# Editing a minibinder against an iron-sulfur cluster biosynthesis protein

The target is an iron-sulfur cluster biosynthesis protein from Actinospicaceae. Its binding site combines the end of a helix, the loop that follows it and several nearby strands.

Target sequence: MLALTDTAVGVIHDLTTQPGLPDGTGLRIAPQAGDNGVGPAFALSLSQAPQAADEVIETADTRVYLEPGVAQQLDDKVLDAHIDEQGEIAFLISQQQPPHTPWQGE

Starting minibinder, 86 residues: SRIFKSGNTAEIWEDKKGVGAVLNTKNGILLLRAYKKGYPFFPPFKTTKEERKEFKEVAEEFLKKVKDKKIKKRIERKINKEFPNQ

Predicted structure:
Amino acid sequence: MLALTDTAVGVIHDLTTQPGLPDGTGLRIAPQAGDNGVGPAFALSLSQAPQAADEVIETADTRVYLEPGVAQQLDDKVLDAHIDEQGEIAFLISQQQPPHTPWQGE
Amino acid sequence: SRIFKSGNTAEIWEDKKGVGAVLNTKNGILLLRAYKKGYPFFPPFKTTKEERKEFKEVAEEFLKKVKDKKIKKRIERKINKEFPNQ
């Protein structure tokens, strides 16, 4: 299951709780067009509700909706967010770090 | 808030953090936000000609409320890049 950093949760919460948004609004992650042989490209959007087969990640008041193929691709990943000096939001996807594995258990 | 003939709805607001606007459609949500530093907007995954026209109207009203000229120009350029013929 895709893991979310505290920063990502905070950013997504801010984006999805704006005035005028319906209850249940979450960040939806789906494939971006043009992923023919290029590495995974994801489109981020605000969605009023999950689509029928979406994986739903809910923590506190924050919802992330994953298109099923994306859910599989991101099962071992972490979603992080960064706000740069210009105020732009950048989402970053990285590998989940395993729990600290004992060196003697290798 | 505004209701378009399509049934889509829009809201524009100003709060202590800045200016915001949203267009709610059955295909997704278009959000514009101008804090003291600009957020990128999230266009829907697919848009129709009607949604682009409605969004242009919402975006124009939103930009009138953005006071910081640098932020306004930056958001305007991003909108024009995403929707160049609207």

The target's helix supplies Asp14 and Leu15, the loop Gln18 to Pro22, and the strands Leu46, Glu88 and Ile89. In the starting design, binder Ile29 forms a backbone hydrogen bond with target Leu46.

All structures here are computed, and each effect on binding reflects a prediction model's assessment of the interface rather than a measurement. Every edit is to the binder, and each mutant is made from, and compared with, the best design so far.

## 1. Arg33Lys and Phe42Leu

Arg33Lys with Phe42Leu is disfavored by the calculation. Originally, Arg33 hydrogen-bonds to target Gln18, while Phe42 lies against a largely hydrophobic patch of target Leu15, Leu27, Leu44, Ser45 and Leu46. The mutant cannot be placed reliably on the target, so its contacts offer no explanation.

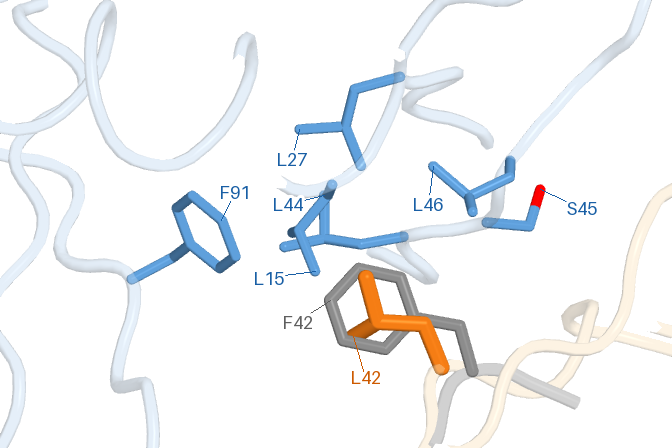
Phe42Leu, with the old side chain in gray, the new one in orange, and target Leu15, Leu27, Leu44, Ser45, Leu46 and Phe91 in blue. Only one of the repeated predictions is pictured each time, with dashes for its possible hydrogen bonds; the text follows the consensus of the predictions, so the two can differ.

## 2. Arg33Lys

Arg33Lys alone is predicted to be deleterious. Lysine still touches target Gln18 but lacks arginine's hydrogen bond, and binder Tyr35 loses its hydrogen bonds to target Asp14 and Gln18. The charge is conserved, so the cost probably comes from disturbing this polar network.

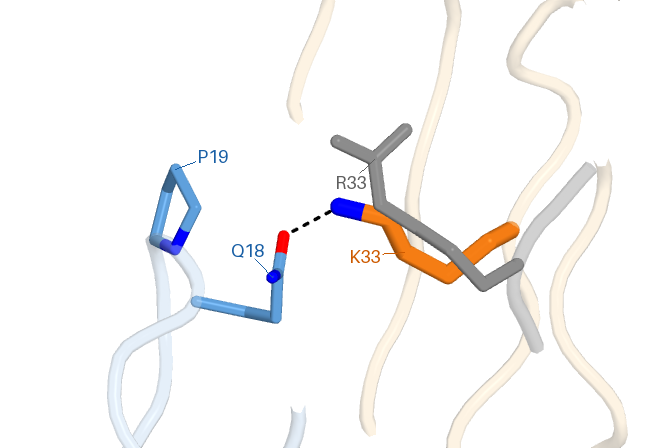
Arg33Lys beside target Gln18 and Pro19.

## 3. Val22Tyr and Arg74Tyr

The mutant carrying Val22Tyr and Arg74Tyr is predicted to bind more weakly. Tyr22 keeps valine's contacts with target Gly20 and Leu21 and adds a hydrogen bond to the Gly20 backbone, while binder Asn24 loses its own. Tyr74 trades arginine's salt bridge with target Glu88 for a hydrogen bond and gives up target Gln86. The binder also shifts position. Either edit could be responsible.

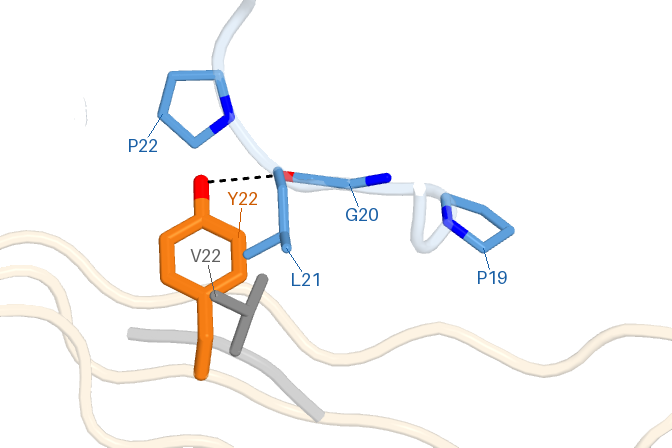
Val22Tyr beside the target loop from Pro19 to Pro22.

## 4. Phe42Leu

Phe42Leu alone is predicted to be neutral and is not kept. Leucine makes no consistent contact with the patch that phenylalanine covers. Meanwhile, binder Arg33 switches from target Gln18 to a salt bridge with target Asp14, which may offset the loss.

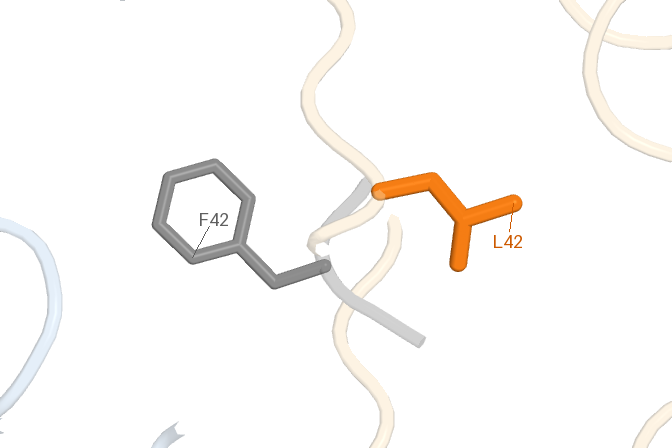
Phe42Leu, with the old binder laid onto the new pose and no target residue close enough to be drawn.

## 5. Phe42Ser

Phe42Ser is expected to leave affinity about unchanged. The small, polar serine only grazes target Leu46, and binder Arg33 again pairs with target Asp14. Despite its broad contacts, the aromatic ring seems dispensable in the starting design, which remains the best design so far.

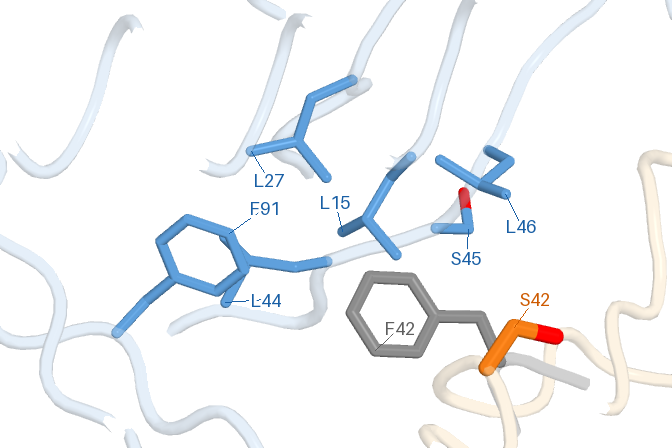
Phe42Ser with the target patch around Leu27, Leu44 and Leu46.

## 6. Val22Ala

Val22Ala is favored by the calculation and becomes the best design so far. Valine rests against target Gly20 and Leu21, whereas alanine hardly reaches them. Binder Trp13 gains contact with Gly20, and binder Asn24 exchanges its hydrogen bond to that glycine for contact with target Pro22. A smaller side chain may let the target loop settle against these neighbors.

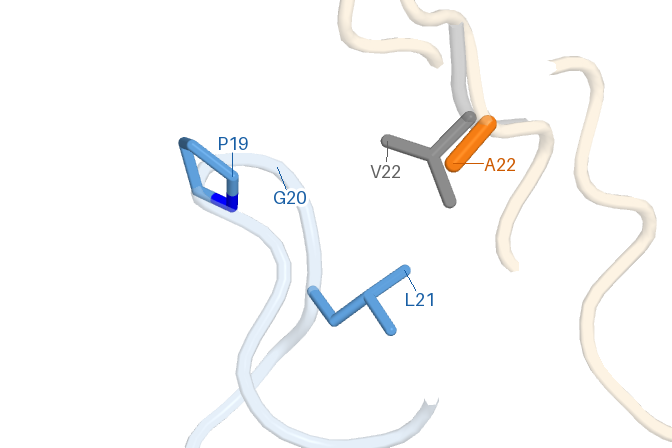
Val22Ala facing target Pro19, Gly20 and Leu21.

## 7. Asn24Ile

Asn24Ile is expected to enhance affinity and is carried forward with Ala22. Both side chains contact target Pro22. With asparagine's hydrogen bond to the target already gone, a hydrophobic side chain is plausibly a better partner for the nonpolar proline ring.

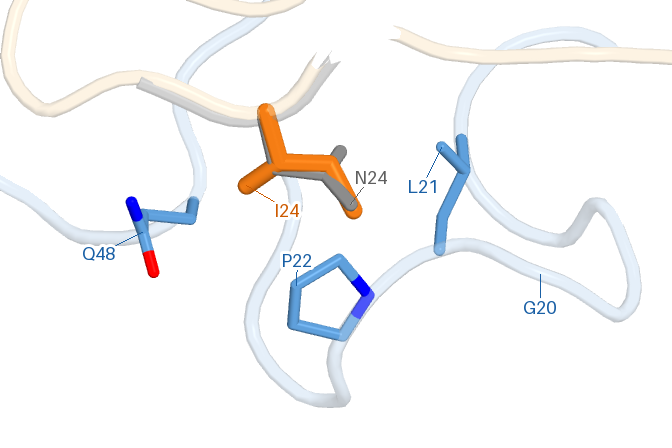
Asn24Ile near target Gly20, Leu21, Pro22 and Gln48.

## 8. Arg33Lys and Phe42Leu

Added to Ala22 and Ile24, Arg33Lys with Phe42Leu is predicted to be deleterious. Lysine preserves arginine's salt bridge with target Asp14 and its contact with target Gln18. Leucine loses phenylalanine's contacts with target Leu27, Ser45, Leu46 and Phe91. That is the visible loss, but Phe42Leu alone is neutral in the starting design, so the cause remains uncertain.

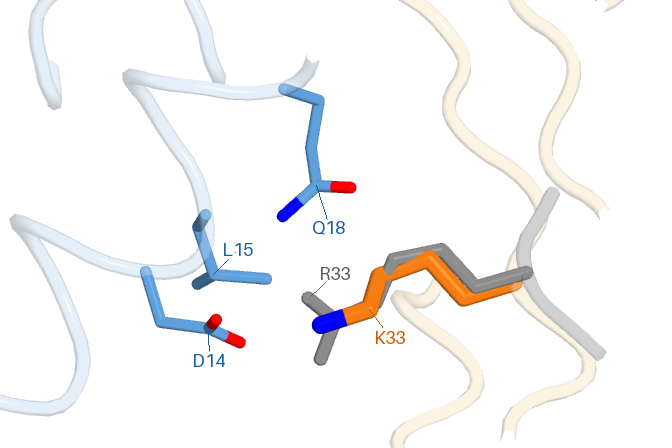
Arg33Lys near target Asp14, Leu15 and Gln18.

## 9. Arg33Lys and Pro40Val

With Arg33Lys and Pro40Val, the mutant is predicted to bind more tightly, and both edits join the best design so far. Proline only skims target Gly87, whereas valine sits against target Ile89. Lys33 replaces the salt bridge to target Asp14 with a hydrogen bond to target Gln18. Binder Tyr35 now hydrogen-bonds to Asp14, and binder Phe45 meets target Gln32.

Valine suits both a strand and a hydrophobic partner, and the earlier lysine mutants are all disfavored. This hints that valine helps, although no mutant isolates it.

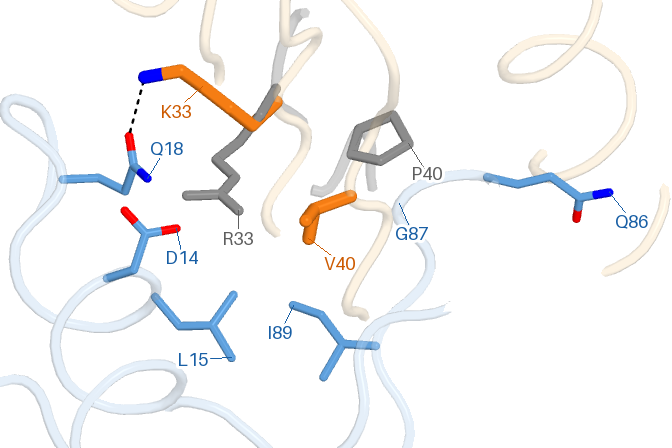
Arg33Lys and Pro40Val with target residues including Asp14, Gln18, Gly87 and Ile89.

## 10. Trp13Tyr and Val40Ala

Trp13Tyr with Val40Ala is strongly disfavored by the calculation. Tryptophan spans target Gln18, Pro19 and Gly20. Tyrosine misses Gly20 and hydrogen-bonds to Gln18, which loses its bonds to binder Lys33 and Tyr35. Binder Asp15 also comes close to the like-charged target Asp14. Ala40 keeps contact with target Ile89 and adds target Leu15. The disturbance around Gln18 may explain the drop, but the two edits cannot be separated.

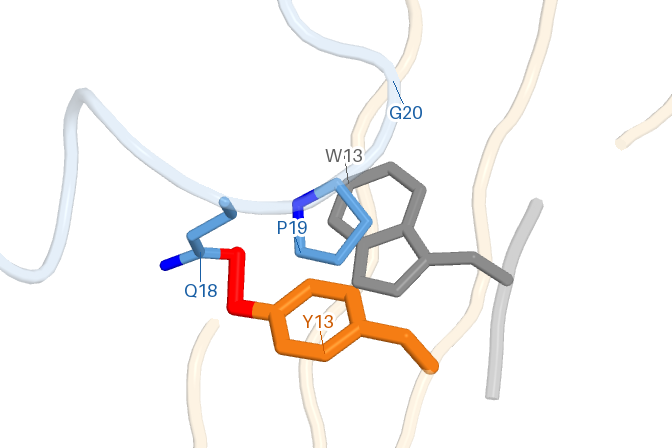
Trp13Tyr against target Gln18, Pro19 and Gly20.

## 11. Ala22Phe and Lys37Glu

Together, Ala22Phe and Lys37Glu are expected to reduce affinity sharply. Where alanine just brushes target Leu21, phenylalanine lies against both Gly20 and Leu21, and binder Glu11 and Trp13 lose contacts with that loop. Crowding would fit the other results at position 22. Neither residue at position 37 contacts the target consistently, though the charge reversal could still contribute.

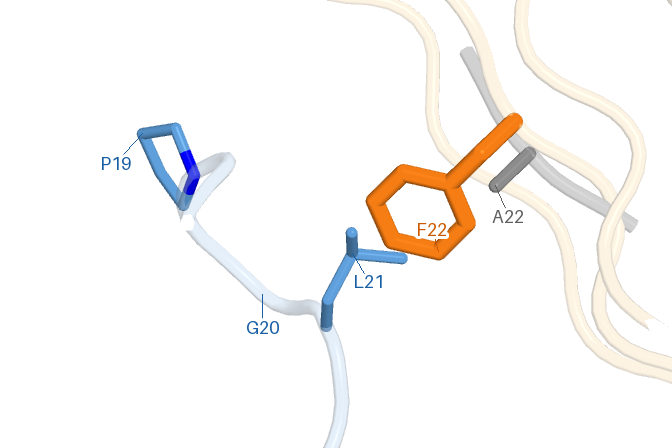
Ala22Phe facing target Pro19, Gly20 and Leu21.

## 12. Trp13Gln

Trp13Gln is predicted to be highly deleterious. Tryptophan's coverage of the target loop shrinks to a faint contact with Pro19, and binder Leu31, Lys33 and Tyr35 all lose interactions with target Gln18. A new salt bridge from Lys33 to target Asp14 does not compensate. The broad indole ring probably both covers the loop and helps position Gln18 for its other partners.

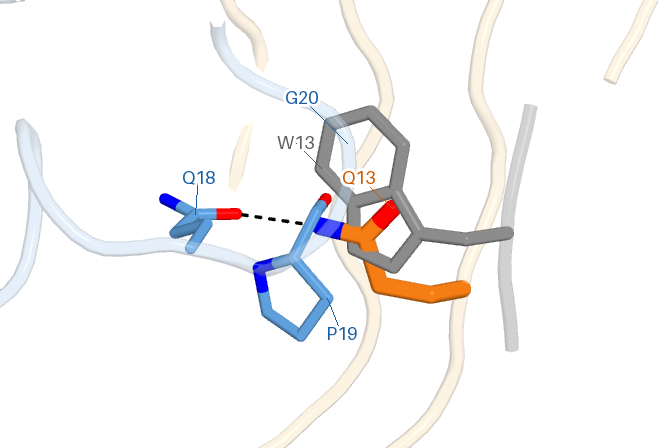
Trp13Gln beside target Gln18, Pro19 and Gly20.

## 13. Gly38Leu

The Gly38Leu mutant is predicted to bind more weakly. This loop glycine has no regular target partner, and leucine adds only glancing contacts with target Glu85, Gln86 and Gly87. Binder Tyr35 loses its hydrogen bonds to target Asp14 and Gln18, and binder Val40 leaves target Ile89. Glycine may permit a backbone turn that positions both residues.

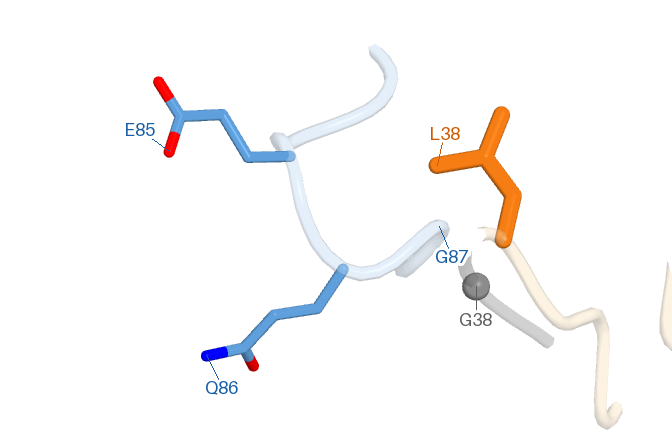
Gly38Leu near target Glu85, Gln86 and Gly87.

## 14. Tyr39His

The calculation disfavors Tyr39His. Tyrosine hydrogen-bonds to target Glu88, while histidine makes only marginal contact with target Gln86, Gly87 and Glu88. Binder Val40 again loses target Ile89. The shorter side chain may lack the reach to anchor this strand.

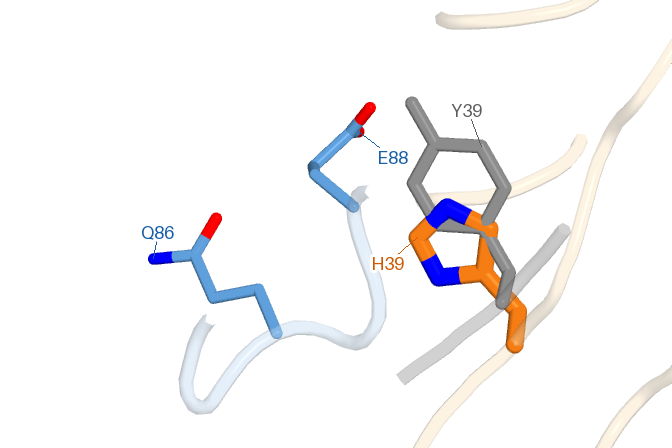
Tyr39His near target Gln86 and Glu88.

## 15. Leu31Ile

Leu31Ile is expected to reduce affinity. Isoleucine retains leucine's contacts with target Leu15 and Leu46 but not Gln18. Binder Trp13 leaves target Pro19 and Gly20 and hydrogen-bonds to Gln18, while binder Lys33 loses its bond there. The two side chains are isomers, so branching closer to the backbone seems to fit less well.

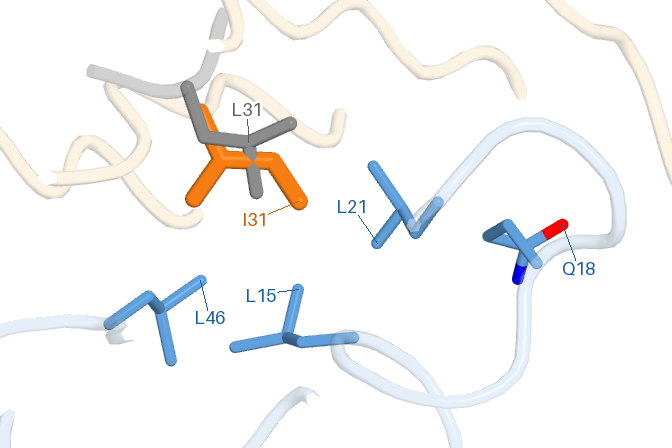
Leu31Ile among target Leu15, Gln18, Leu21 and Leu46.

## 16. Ile24Leu

Ile24Leu is predicted to be neutral, so isoleucine stays. Leucine maintains the contact with target Pro22, although binder Phe45 loses target Ala43. Hydrophobic character appears to matter more here than branching.

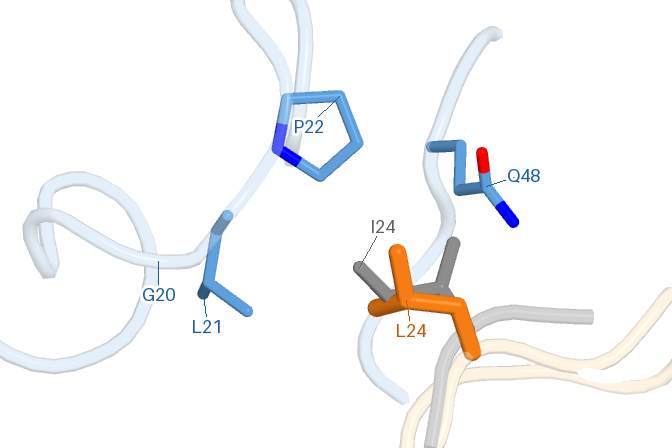
Ile24Leu near target Gly20, Leu21, Pro22 and Gln48.

## The final design

The overall best design is mutant 9, which carries Val22Ala, Asn24Ile, Arg33Lys and Pro40Val. The calculation strongly favors it over the start, and its interface is predicted with confidence.

Final sequence: SRIFKSGNTAEIWEDKKGVGAALITKNGILLLKAYKKGYVFFPPFKTTKEERKEFKEVAEEFLKKVKDKKIKKRIERKINKEFPNQ

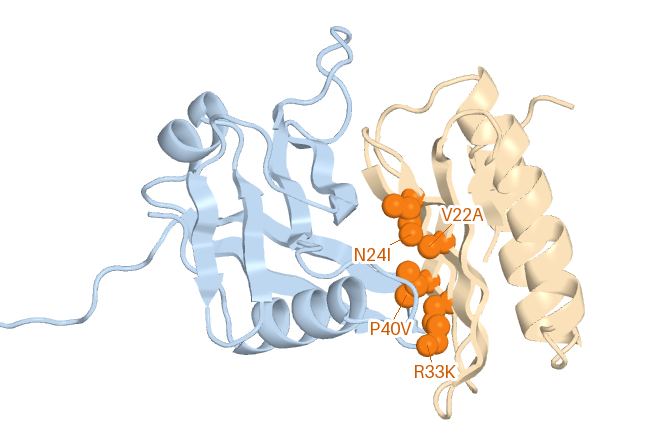
The final complex, with the target in pale blue, the binder in pale orange and the side chains that differ from the start as orange spheres.

## What this target wants from a binder

The predictions favor a close fit to the target loop from Gln18 to Pro22: tryptophan at binder position 13, a small residue at 22, and isoleucine or leucine at 24. Alongside these, binder Ile29 pairs with the backbone of target Leu46, and Leu31 bridges target Leu15, Gln18 and Leu46.

They also favor polar partners for target Asp14 and Gln18, supplied by binder Tyr35 and a basic residue at 33, where lysine is favored only in the mutant that also introduces Val40. Near target Glu88 and Ile89, the preferred binder segment has glycine at 38, a hydrogen-bonding tyrosine at 39 and a hydrophobic valine at 40. Binder Phe42 covers a broad patch but is replaceable, at least in the starting design.

The calculations argue against shrinking Trp13, changing the branching of Leu31, or putting leucine at 38 or histidine at 39. Aromatic residues at 22 also look unfavorable, though that evidence comes only from paired edits.